# Substitutions in an antibody Fv against a bacterial helix-turn-helix transcriptional regulator

The target was a bacterial helix-turn-helix transcriptional regulator: MGNGKLKQQFGRRLRVLRVLRDITQEQLAERCGVSVDHLSMLERGINGPSFDLLERLADVLGVRVKEMFDFELLEPREGA

The starting antibody Fv, numbered sequentially along each chain, was: VH: QVQLQQSGAELVKPGASVKLSCKASGYDDDDDKSYWVKQRPGQGLEWIGEIDFENDETNFNEKFKSKATLTVDKSSSTAYMQLSSLTSEDSAVYYCTRGPPGKYWGQGTLVTVSA VL: DIQMTQSPASLSVSVGETVTITCRASENIDENIAWYQQKQGKSPQLLVYAGDVLDDGVPSRFSGSGSGTQYSLKINSLQSEDFGSYYCQHRDESSLTFGGGTKLEIK

Modelled complex:
């Protein structure tokens, strides 16, 4: 298995996109048909989304799937 | 570069109305919201309300719902706030903002209500 | 409505010191929090959003942290340009709330 770097980057990007839409984890989870705990695990980088969930997240957030992986544009590296 | 240019200072009498403007330039997202914030001298920031440039929908802090009226002119990228029935409590600097999460701010408009 | 309780209300500190400003939300806000700096006579400027994301151009001596109901802004090794007022802000689809502010003054 990988070292979890992609899940962590995706989770942080997902949190940013959600916050910029002014919605809670509960609201995003409800609109995507997943539990709040599942969404929390995605944002914390513990789990990754299925392709189906990824499409639903993109639709709800109003972005293309590729924008959900645009990590460097929105998140400066600490200690750089 | 994005700039929000607000209208000039106002000196007005109690009971009057004033209309403030906030014009965006260099801003590419014409479908976002404009937010308005009040700051009395030496005091903190207080949200007044917001208006959506796409559909003109408004959302207000209940405290300001009868005080403020928000409008937009999408073609000029300008937001307006009218303050009515002015009292000395309305003397403040008023800021507009655009761009989530509050990225861009105007320079502020000083309104002074004086008998 | 969600209330944001910010502390301390003011601090007198020297250049080079490290400070922490806190905001407590009345309920879980899921990192829907931003931090602003306002220098005297100027408009507020965004520092941090989404709990811990620095806005472009913000020096790395600023950092945000927290989760749930407790959030902090930390300023390492204060510079002379950092004096002024700081505000936390929470926003959701229905409302926007600022904390009461923290004034940083030169000792």
């Amino acid at each position: 298995m990988g070292n979890g770097k992609l899940k962590q980057q995706f989770g942080r990007r997902l949190r940013v996109l959600r916050v910029l839409r002014d919605i809670t984890q509960e609201q995003l989870a409800e609109r995507c048909g997943v539990s709040v705990d599942h969404l929390s695990m995605l944002e914390r980088g513990i789990n990754g989304p299925s392709f189906d969930l990824l499409e639903r997240l993109a639709d709800v957030l109003g972005v293309r799937v590729k924008e959900m992986f645009d990590f460097e544009l929105l998140e400066p590296r600490e200690g750089a | 570069q994005v700039q929000l240019q607000q209208s000039g200072a106002e000196l007005v009498k109690p009971g009057a109305s004033v209309k403030l403007s906030c014009k965006a330039s260099g801003y590419d997202d014409d479908d976002d919201k404009s937010y308005w914030v009040k700051q009395r001298p030496g005091q903190g920031l207080e949200w007044i309300g917001e208006i959506d440039f796409e559909n003109d929908e408004t959302n207000f802090n209940e405290k300001f719902k009868s005080k403020a009226t928000l409008t937009v002119d999408k073609s000029s990228s300008t937001a307006y706030m009218q303050l009515s029935s002015l009292t000395s409590e309305d003397s403040a600097v008023y800021y507009c903002t655009r761009g989530p999460p509050g990225k861009y701010w105007g320079q502020g408009t000083l309104v002074t209500v004086s008998a | 409505d969600i209330q944001m309780t910010q502390s301390p209300a003011s601090l007198s500190v020297s250049v080079g010191e490290t400070v922490t400003i806190t905001c407590r939300a009345s309920e879980n806000i899921d990192e829907n929090i931003a931090w602003y700096q306002q220098k005297q006579g100027k408009s507020p400027q965004l520092l941090v959003y989404a709990g811990d994301v620095l806005d472009d151009g913000v020096p790395s001596r600023f950092s945000g942290s927290g989760s749930g109901t407790q959030y902090s802004l930390k300023i390492n090794s204060l510079q002379s340009e950092d004096f002024g007022s700081y505000y936390c802000q929470h926003r959701d689809e229905s409302s926007l709330t600022f904390g009461g502010g923290t004034k940083l003054e030169i000792k």

All structures and binding effects described here were computed, and experiments would be needed to confirm them.

## Light-chain Asp55 to Glu

The verdict on light-chain Asp55 to Glu was reduced predicted binding. This CDR-L2 aspartate had no steady contact with the target, yet lengthening it by one methylene left the complex without a reliable model. The contacts did not explain the loss, and the starting design remained the current lead.

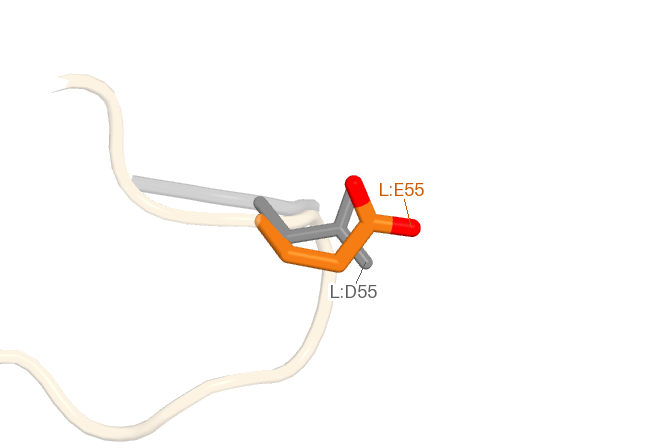
Light-chain Asp55 to Glu, with the old side chain gray and the new one orange; target residues, blue in other close-ups, were too distant to draw. In every panel, a dashed line is a polar contact in that particular model; the text follows the consensus of the predictions, so the two can differ.

## Light-chain Asn32 to Gln

Light-chain Asn32 to Gln was flagged by the prediction as probably tighter than the current lead. Both amides, in CDR-L1, hydrogen-bonded to the backbone of target Ile23. Glutamine offers the same chemistry with more reach, so it may have made that bond with better geometry. The substitution was carried forward.

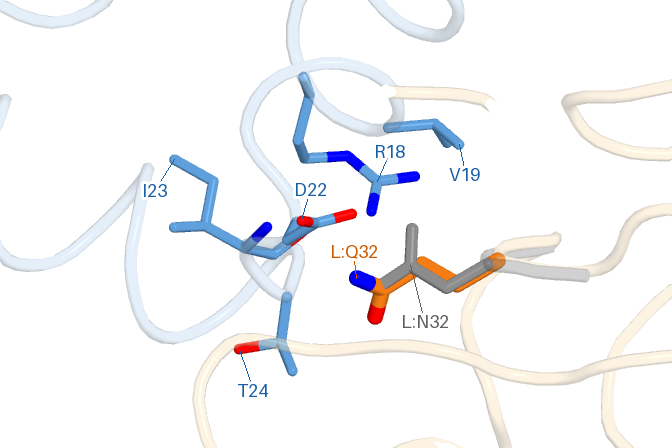
Light-chain Asn32 to Gln, with target Arg18, Val19, Asp22, Ile23 and Thr24.

## Light-chain Gly51 to Glu

Binding was computed for light-chain Gly51 to Glu, and the substitution hurt it. The CDR-L2 glycine had no steady target contact, whereas glutamate formed a salt bridge with target Arg15. A new ion pair need not be a net gain: desolvating the charge, or giving up glycine's backbone freedom, may have cost more. Glycine stayed.

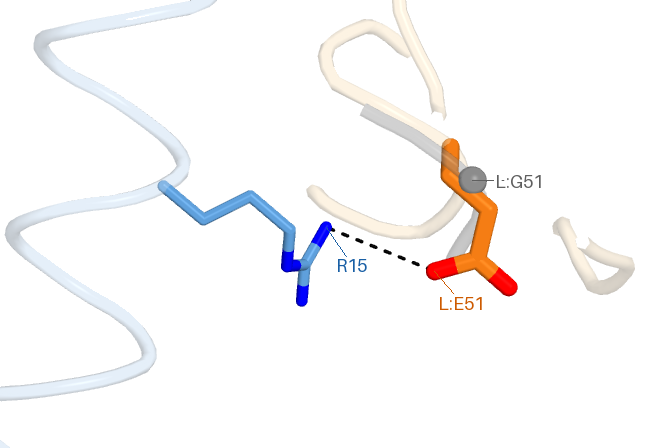
Light-chain Gly51 to Glu, beside target Arg15.

## Light-chain Gln32 to Tyr

For light-chain Gln32 to Tyr, the verdict was greatly reduced predicted binding. Glutamine had hydrogen-bonded to the backbone of target Ile23, but the mutant could not be placed with confidence. A rigid aromatic ring was plausibly too bulky for a site that accepted a slender amide. The current lead kept Gln32.

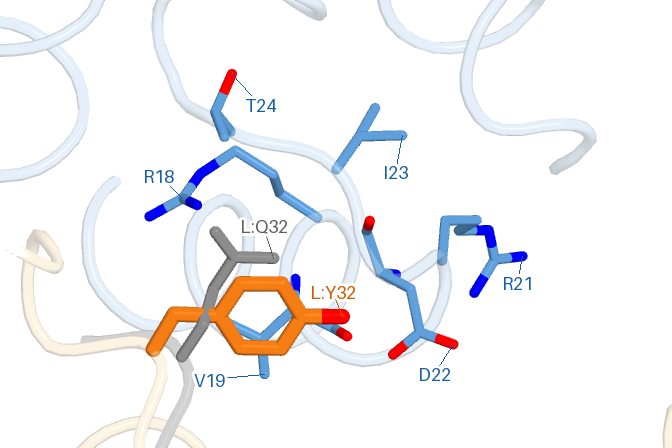
Light-chain Gln32 to Tyr, laid onto the earlier design's pose, with target Arg18, Val19, Asp22, Ile23 and Thr24.

## Light-chain Gly51 to Leu and Glu93 to Arg

The mutant combining light-chain Gly51 to Leu and Glu93 to Arg was flagged computationally as probably looser than the current lead. In CDR-L3, Glu93 had made a backbone-to-backbone hydrogen bond with target Asp22, rested against target Asp22 and Ile23, and paired with target Arg31. Arginine instead lay against target Gln27 and paired with target Glu30, while the new leucine only grazed target Arg15.

The whole pose shifted. Heavy-chain Lys33 and Pro100 gained contacts with target Asp22, heavy-chain Pro101 moved from target Leu20 to Val19, and light-chain Asp30 lost its hydrogen bonds to target Arg18 and Gln25. This mutant alone could not separate the two substitutions, and neither was kept.

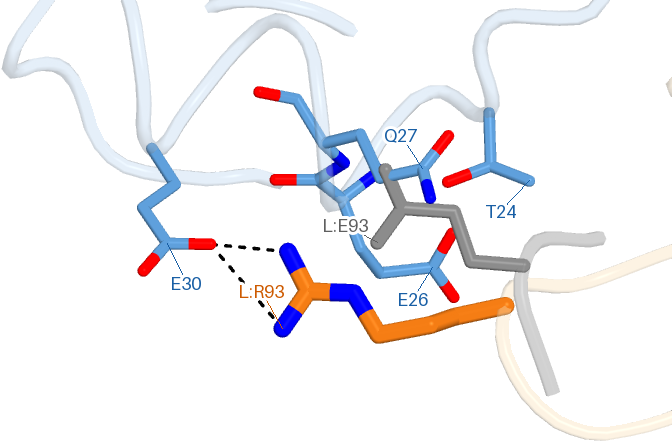
Light-chain Glu93 to Arg, with the old binder laid onto the new pose, near target Thr24, Glu26, Gln27 and Glu30.

## Light-chain Glu93 to Trp

Binding was modelled for light-chain Glu93 to Trp, which hurt it badly. Tryptophan preserved the backbone hydrogen bond with target Asp22, but leaned on target Gln27 instead of Asp22 and Ile23, and had no charge to offer target Arg31. The large indole may have been unable to settle beside Ile23 as glutamate had. Glu93 was retained.

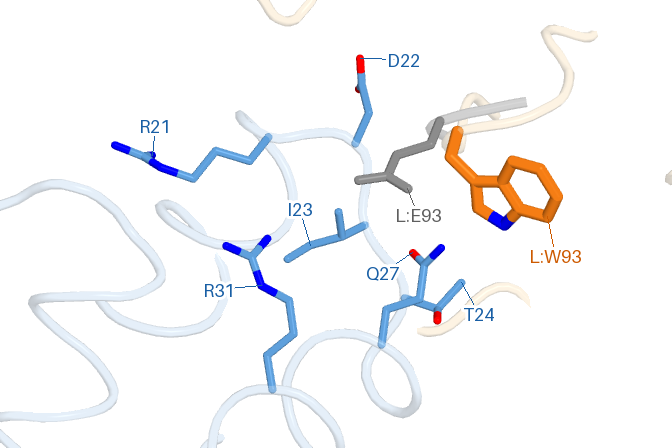
Light-chain Glu93 to Trp, with target Asp22, Ile23, Gln27 and Arg31 among its neighbours.

## Heavy-chain Tyr35 to Arg and light-chain Arg91 to Asn

The verdict on heavy-chain Tyr35 to Arg with light-chain Arg91 to Asn was much weaker predicted binding. Tyr35, in CDR-H1, had no steady target contact, while Arg91, in CDR-L3, lay against target Asp22 and formed a salt bridge with it. No dependable pose emerged. Removing that aspartate's positive partner was a plausible cause, although the heavy-chain change could have contributed. Both were dropped.

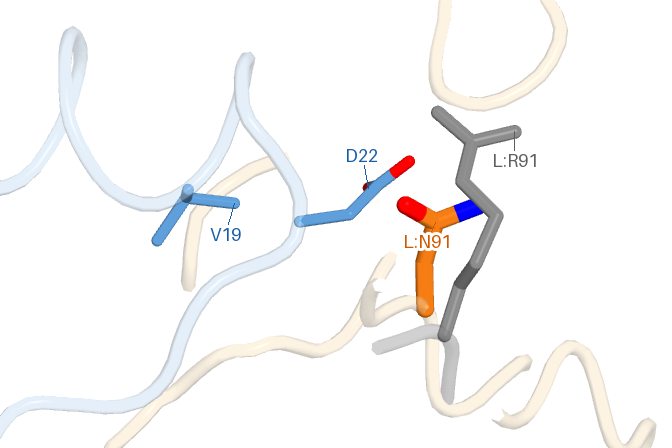
Light-chain Arg91 to Asn, laid onto the earlier design's pose, with target Val19 and Asp22.

## Light-chain Gln32 to Tyr and Ala50 to Ser

Light-chain Gln32 to Tyr together with Ala50 to Ser was flagged in the prediction as probably far looser. In the current lead, Gln32 bonded to the backbone of target Ile23, while Ala50 of CDR-L2 sat against target Val16 and Val19 and hydrogen-bonded through its backbone to target Arg15. The mutant's placement was uncertain. Serine is more polar than a valine patch usually favors, but the tyrosine had already caused a large loss alone, so serine's effect remained unknown. Neither was adopted.

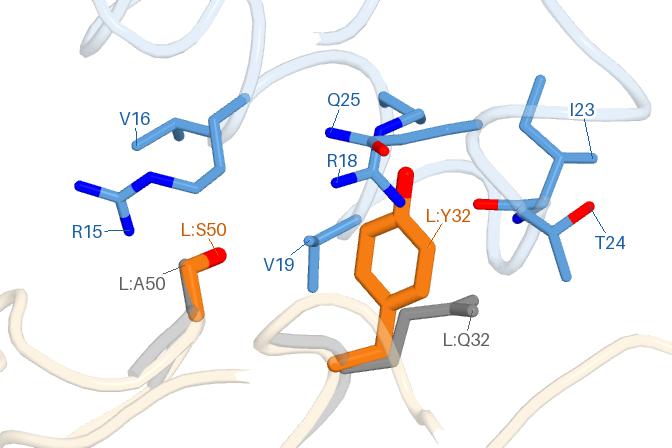
Light-chain Gln32 to Tyr and Ala50 to Ser, laid onto the earlier design's pose, with target Arg15, Val16, Arg18, Val19 and Ile23.

## Light-chain Tyr49 to Trp

When light-chain Tyr49 to Trp was evaluated, computed binding suffered severely. This framework tyrosine had rested against target Leu20, a reminder that contacts extend beyond the CDRs. Tryptophan gave no trustworthy pose, suggesting that being aromatic was insufficient and that tyrosine's size or shape mattered. Tyr49 stayed.

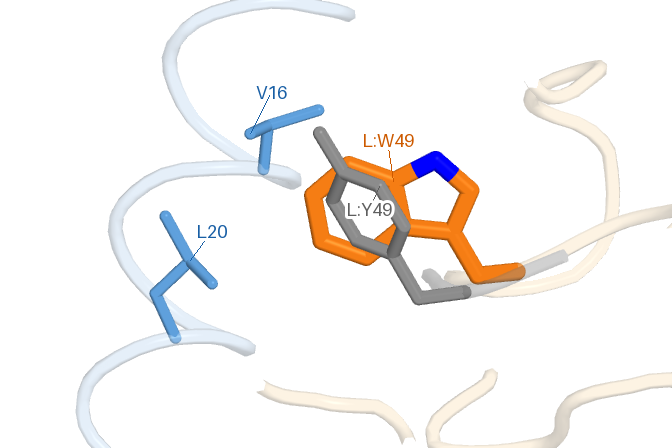
Light-chain Tyr49 to Trp, beside target Val16 and Leu20.

## Light-chain Gly51 to Leu

The verdict on light-chain Gly51 to Leu alone was sharply reduced predicted binding. Where glycine had made no steady contact, leucine brushed target Arg15, and the pose moved. Heavy-chain Pro101 traded target Leu20 for Val19, heavy-chain Pro100 met target Asp22, and light-chain Asp30 exchanged its hydrogen bonds to target Arg18 and Gln25 for one to Ser40.

Leucine was thus enough to produce a shift resembling that of the earlier double mutant. Together with the glutamate result, this suggested that the loop needed glycine's smallness or flexibility, and the current lead was unchanged.

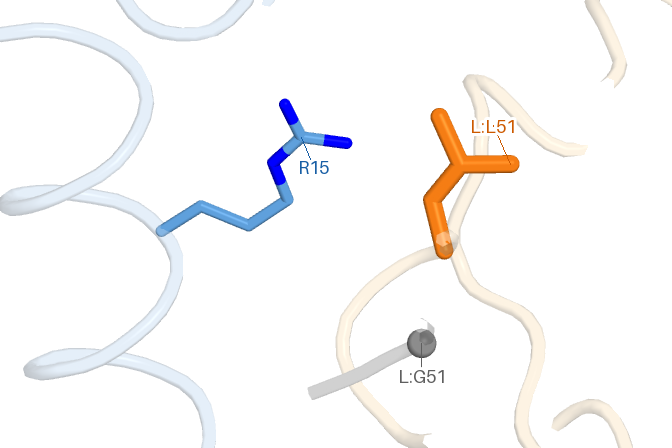
Light-chain Gly51 to Leu, beside target Arg15.

## Light-chain Arg91 to Gly

The prediction flagged light-chain Arg91 to Gly as probably much looser than the current lead. Glycine removed the side chain that had both touched target Asp22 and paired with its charge, and the complex could no longer be modelled reliably. This single substitution pointed to the arginine's importance, though glycine may also have loosened CDR-L3. Arg91 was kept.

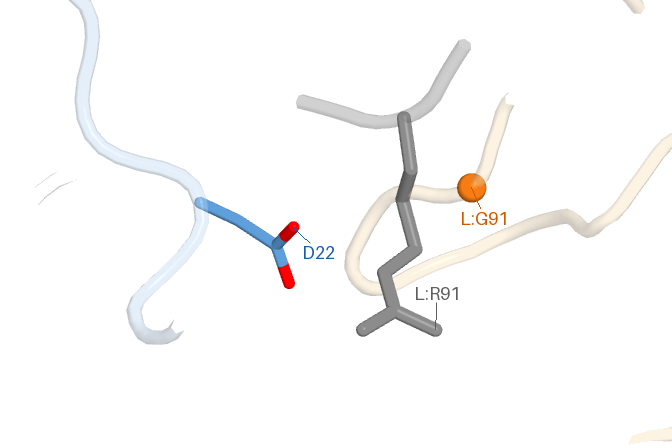
Light-chain Arg91 to Gly, beside target Asp22.

## Light-chain Gln32 to Ser

Binding was computed for light-chain Gln32 to Ser, which weakened it. Serine touched target Val19 but lacked the hydrogen bond to the backbone of target Ile23. New contacts from light-chain Tyr49 to target Val16 and from the backbone of light-chain Asp52 to target Arg12 did not compensate. Serine was probably too short, much as tyrosine had seemed too large, and glutamine stayed.

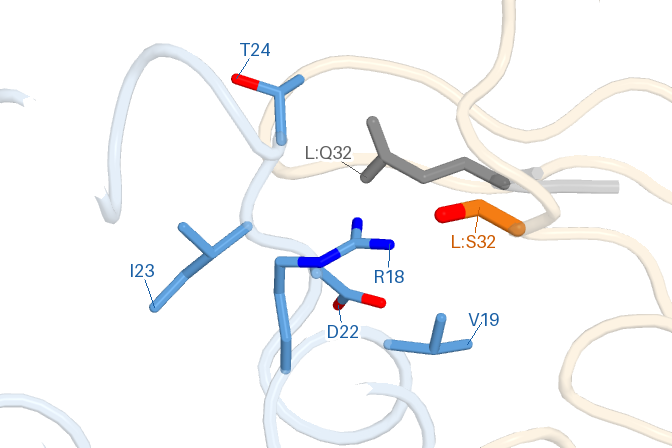
Light-chain Gln32 to Ser, with target Arg18, Val19, Asp22, Ile23 and Thr24.

## Light-chain Glu31 to Tyr and Leu96 to Lys

The verdict on light-chain Glu31 to Tyr with Leu96 to Lys was improved predicted binding. In CDR-L1, Glu31 had lain against target Arg15 but close to the like charge of target Glu43; tyrosine kept the contact without the charge. In CDR-L3, Leu96 had no steady target contact, whereas lysine formed a salt bridge with target Asp22, joining light-chain Arg91.

The gain came despite lost hydrogen bonds from light-chain Asp30 to target Gln25 and from light-chain Ala50 to target Arg15. Relieved repulsion, added attraction or both could have been responsible, since neither substitution was tested alone. The double mutant became the current lead.

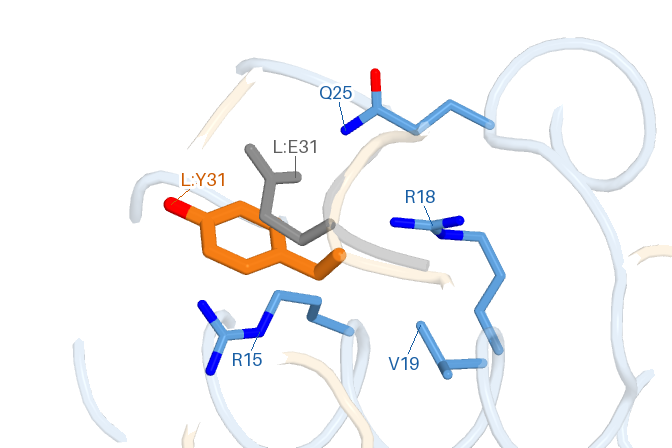
Light-chain Glu31 to Tyr, with target Arg15, Arg18, Val19 and Gln25.

## Light-chain Tyr49 to Lys

Light-chain Tyr49 to Lys was flagged computationally as probably far looser than the current lead. The ring that had met target Leu20 gave way to a flexible, charged chain, and no convincing pose was found. Lysine presumably suited that hydrophobic contact poorly. As with tryptophan, the result favored keeping tyrosine.

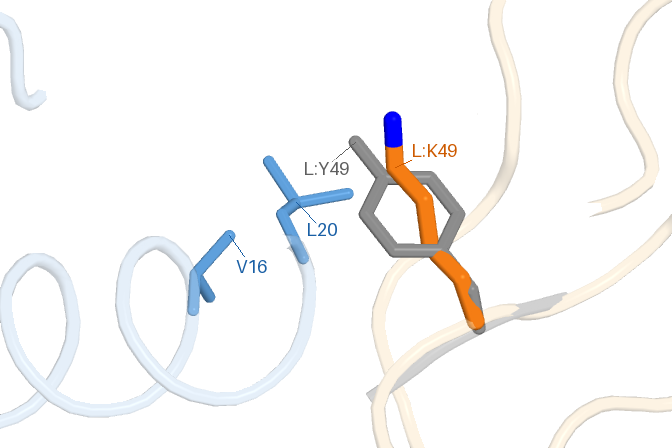
Light-chain Tyr49 to Lys, laid onto the earlier design's pose, with target Val16 and Leu20.

## Light-chain Glu93 to Gln

Binding was modelled for light-chain Glu93 to Gln, which neither helped nor hurt it appreciably. Glutamine kept the backbone hydrogen bond with target Asp22 and the contact with target Ile23. It gave up the salt bridge to target Arg31 but bonded to the backbone of target Arg21, while light-chain Arg91 lost its close packing against target Asp22.

The negative charge therefore seemed replaceable, making poor fit the likelier explanation for the earlier tryptophan result. The current lead retained glutamate.

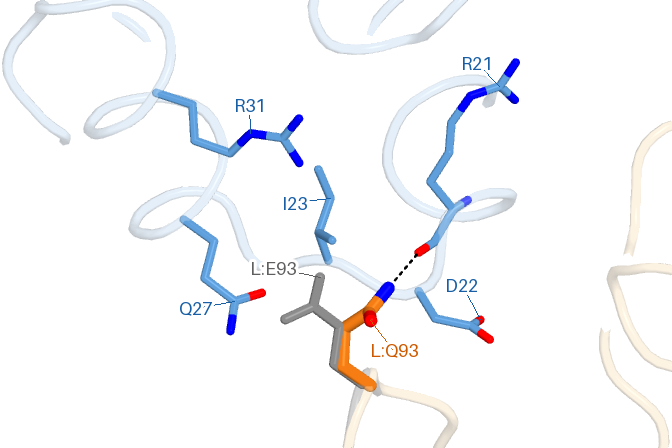
Light-chain Glu93 to Gln, with target Arg21, Asp22, Ile23, Gln27 and Arg31.

## Heavy-chain Pro100 to Thr

The verdict on heavy-chain Pro100 to Thr was essentially unchanged predicted binding. This CDR-H3 proline had only skimmed target Leu20, and threonine made fuller contact. The extra packing may have been too modest to matter, or offset by the loss of proline's rigidity. Threonine was not carried forward.

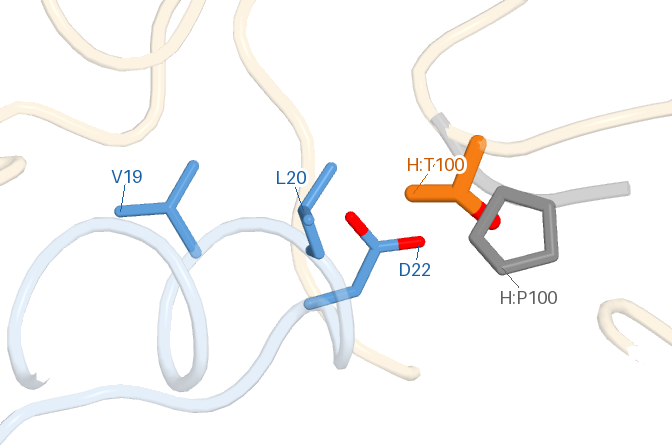
Heavy-chain Pro100 to Thr, with target Val19, Leu20 and Asp22.

## Light-chain Tyr31 to His and Lys96 to Glu

The prediction flagged light-chain Tyr31 to His with Lys96 to Glu as probably much looser than the current lead. Tyrosine had rested on target Arg15 and lysine had paired with target Asp22; the mutant had no reliable placement. Glutamate would be expected to repel that aspartate, but histidine might also have packed less well, and the effects could not be separated. Both were discarded.

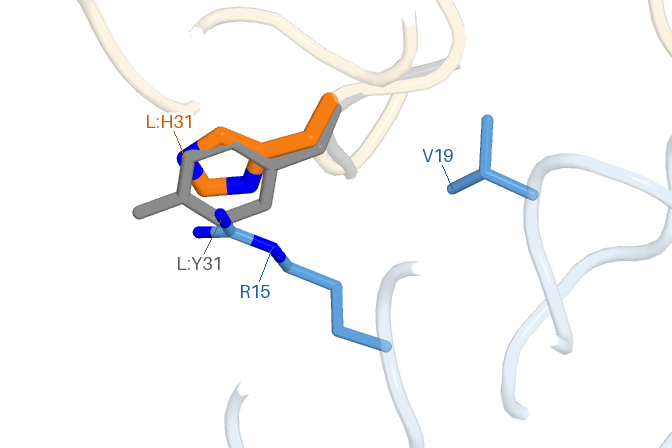
Light-chain Tyr31 to His, laid onto the earlier design's pose, with target Arg15 and Val19.

## Light-chain Asp30 to Asn

Binding was computed for light-chain Asp30 to Asn, and the substitution helped it. In CDR-L1, both residues hydrogen-bonded through their backbone to target Arg18 and lay against target Gln25, but asparagine added a hydrogen bond to Gln25. Its amide can donate as well as accept hydrogen bonds at nearly the same size, which plausibly explained the gain. This mutant became the current lead.

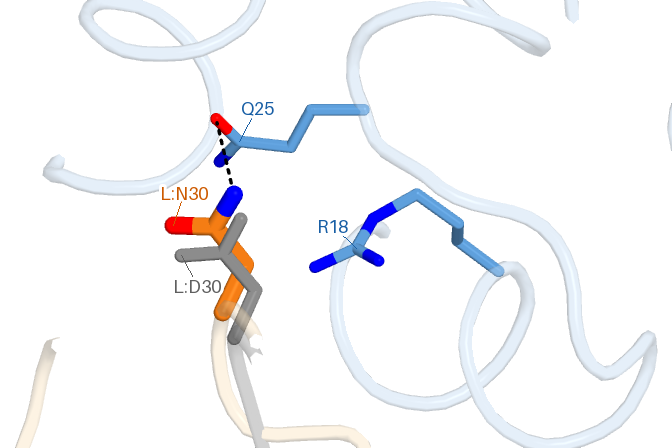
Light-chain Asp30 to Asn, with target Arg18 and Gln25.

## The final design

The best design overall was: VH: QVQLQQSGAELVKPGASVKLSCKASGYDDDDDKSYWVKQRPGQGLEWIGEIDFENDETNFNEKFKSKATLTVDKSSSTAYMQLSSLTSEDSAVYYCTRGPPGKYWGQGTLVTVSA VL: DIQMTQSPASLSVSVGETVTITCRASENINYQIAWYQQKQGKSPQLLVYAGDVLDDGVPSRFSGSGSGTQYSLKINSLQSEDFGSYYCQHRDESSKTFGGGTKLEIK

It carried light-chain Asp30 to Asn, Glu31 to Tyr, Asn32 to Gln and Leu96 to Lys, with the heavy chain unchanged. Its predicted binding was far better than that of the starting design, and its interface was modelled with confidence.

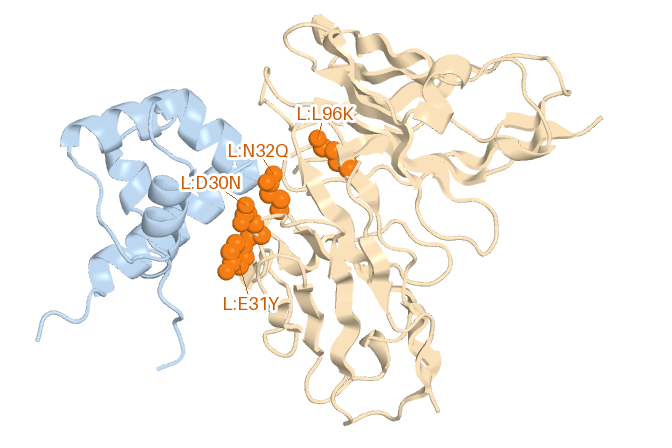
The whole final complex, with the target pale blue, the binder pale orange and the side chains that differed from the start as orange spheres.

## What this target wants from a binder

The predictions favored an interface carried mainly by the light chain, with positive charge around target Asp22, supplied by light-chain Arg91 and Lys96. At light-chain position 93, they favored a medium-length polar side chain, glutamate or glutamine, that could lie against target Ile23.

Along CDR-L1, they favored neutral residues. Light-chain Asn30 bonded to target Gln25, and light-chain Tyr31 rested on target Arg15, although its benefit was never separated from that of Lys96. In the final model, light-chain Gln32 bonded to target Arg18 and the backbone of Ile23 while touching Thr24.

The target's hydrophobic helical patch of Val16, Val19 and Leu20 was covered by light-chain Tyr49 and Ala50 and heavy-chain Pro101. Beside them, the predictions favored keeping light-chain Gly51. Light-chain Asp52 paired with target Arg12 and Arg15 but was never varied.

On the light chain, the predictions argued against tyrosine or serine at position 32, tryptophan or lysine at 49, larger side chains at 51, glutamate at 55, losing the arginine at 91, bulk at 93 and, less certainly, negative charge at 96. An added contact was no guarantee of better predicted binding; the favored substitutions adjusted reach, charge or hydrogen bonding while preserving the pose.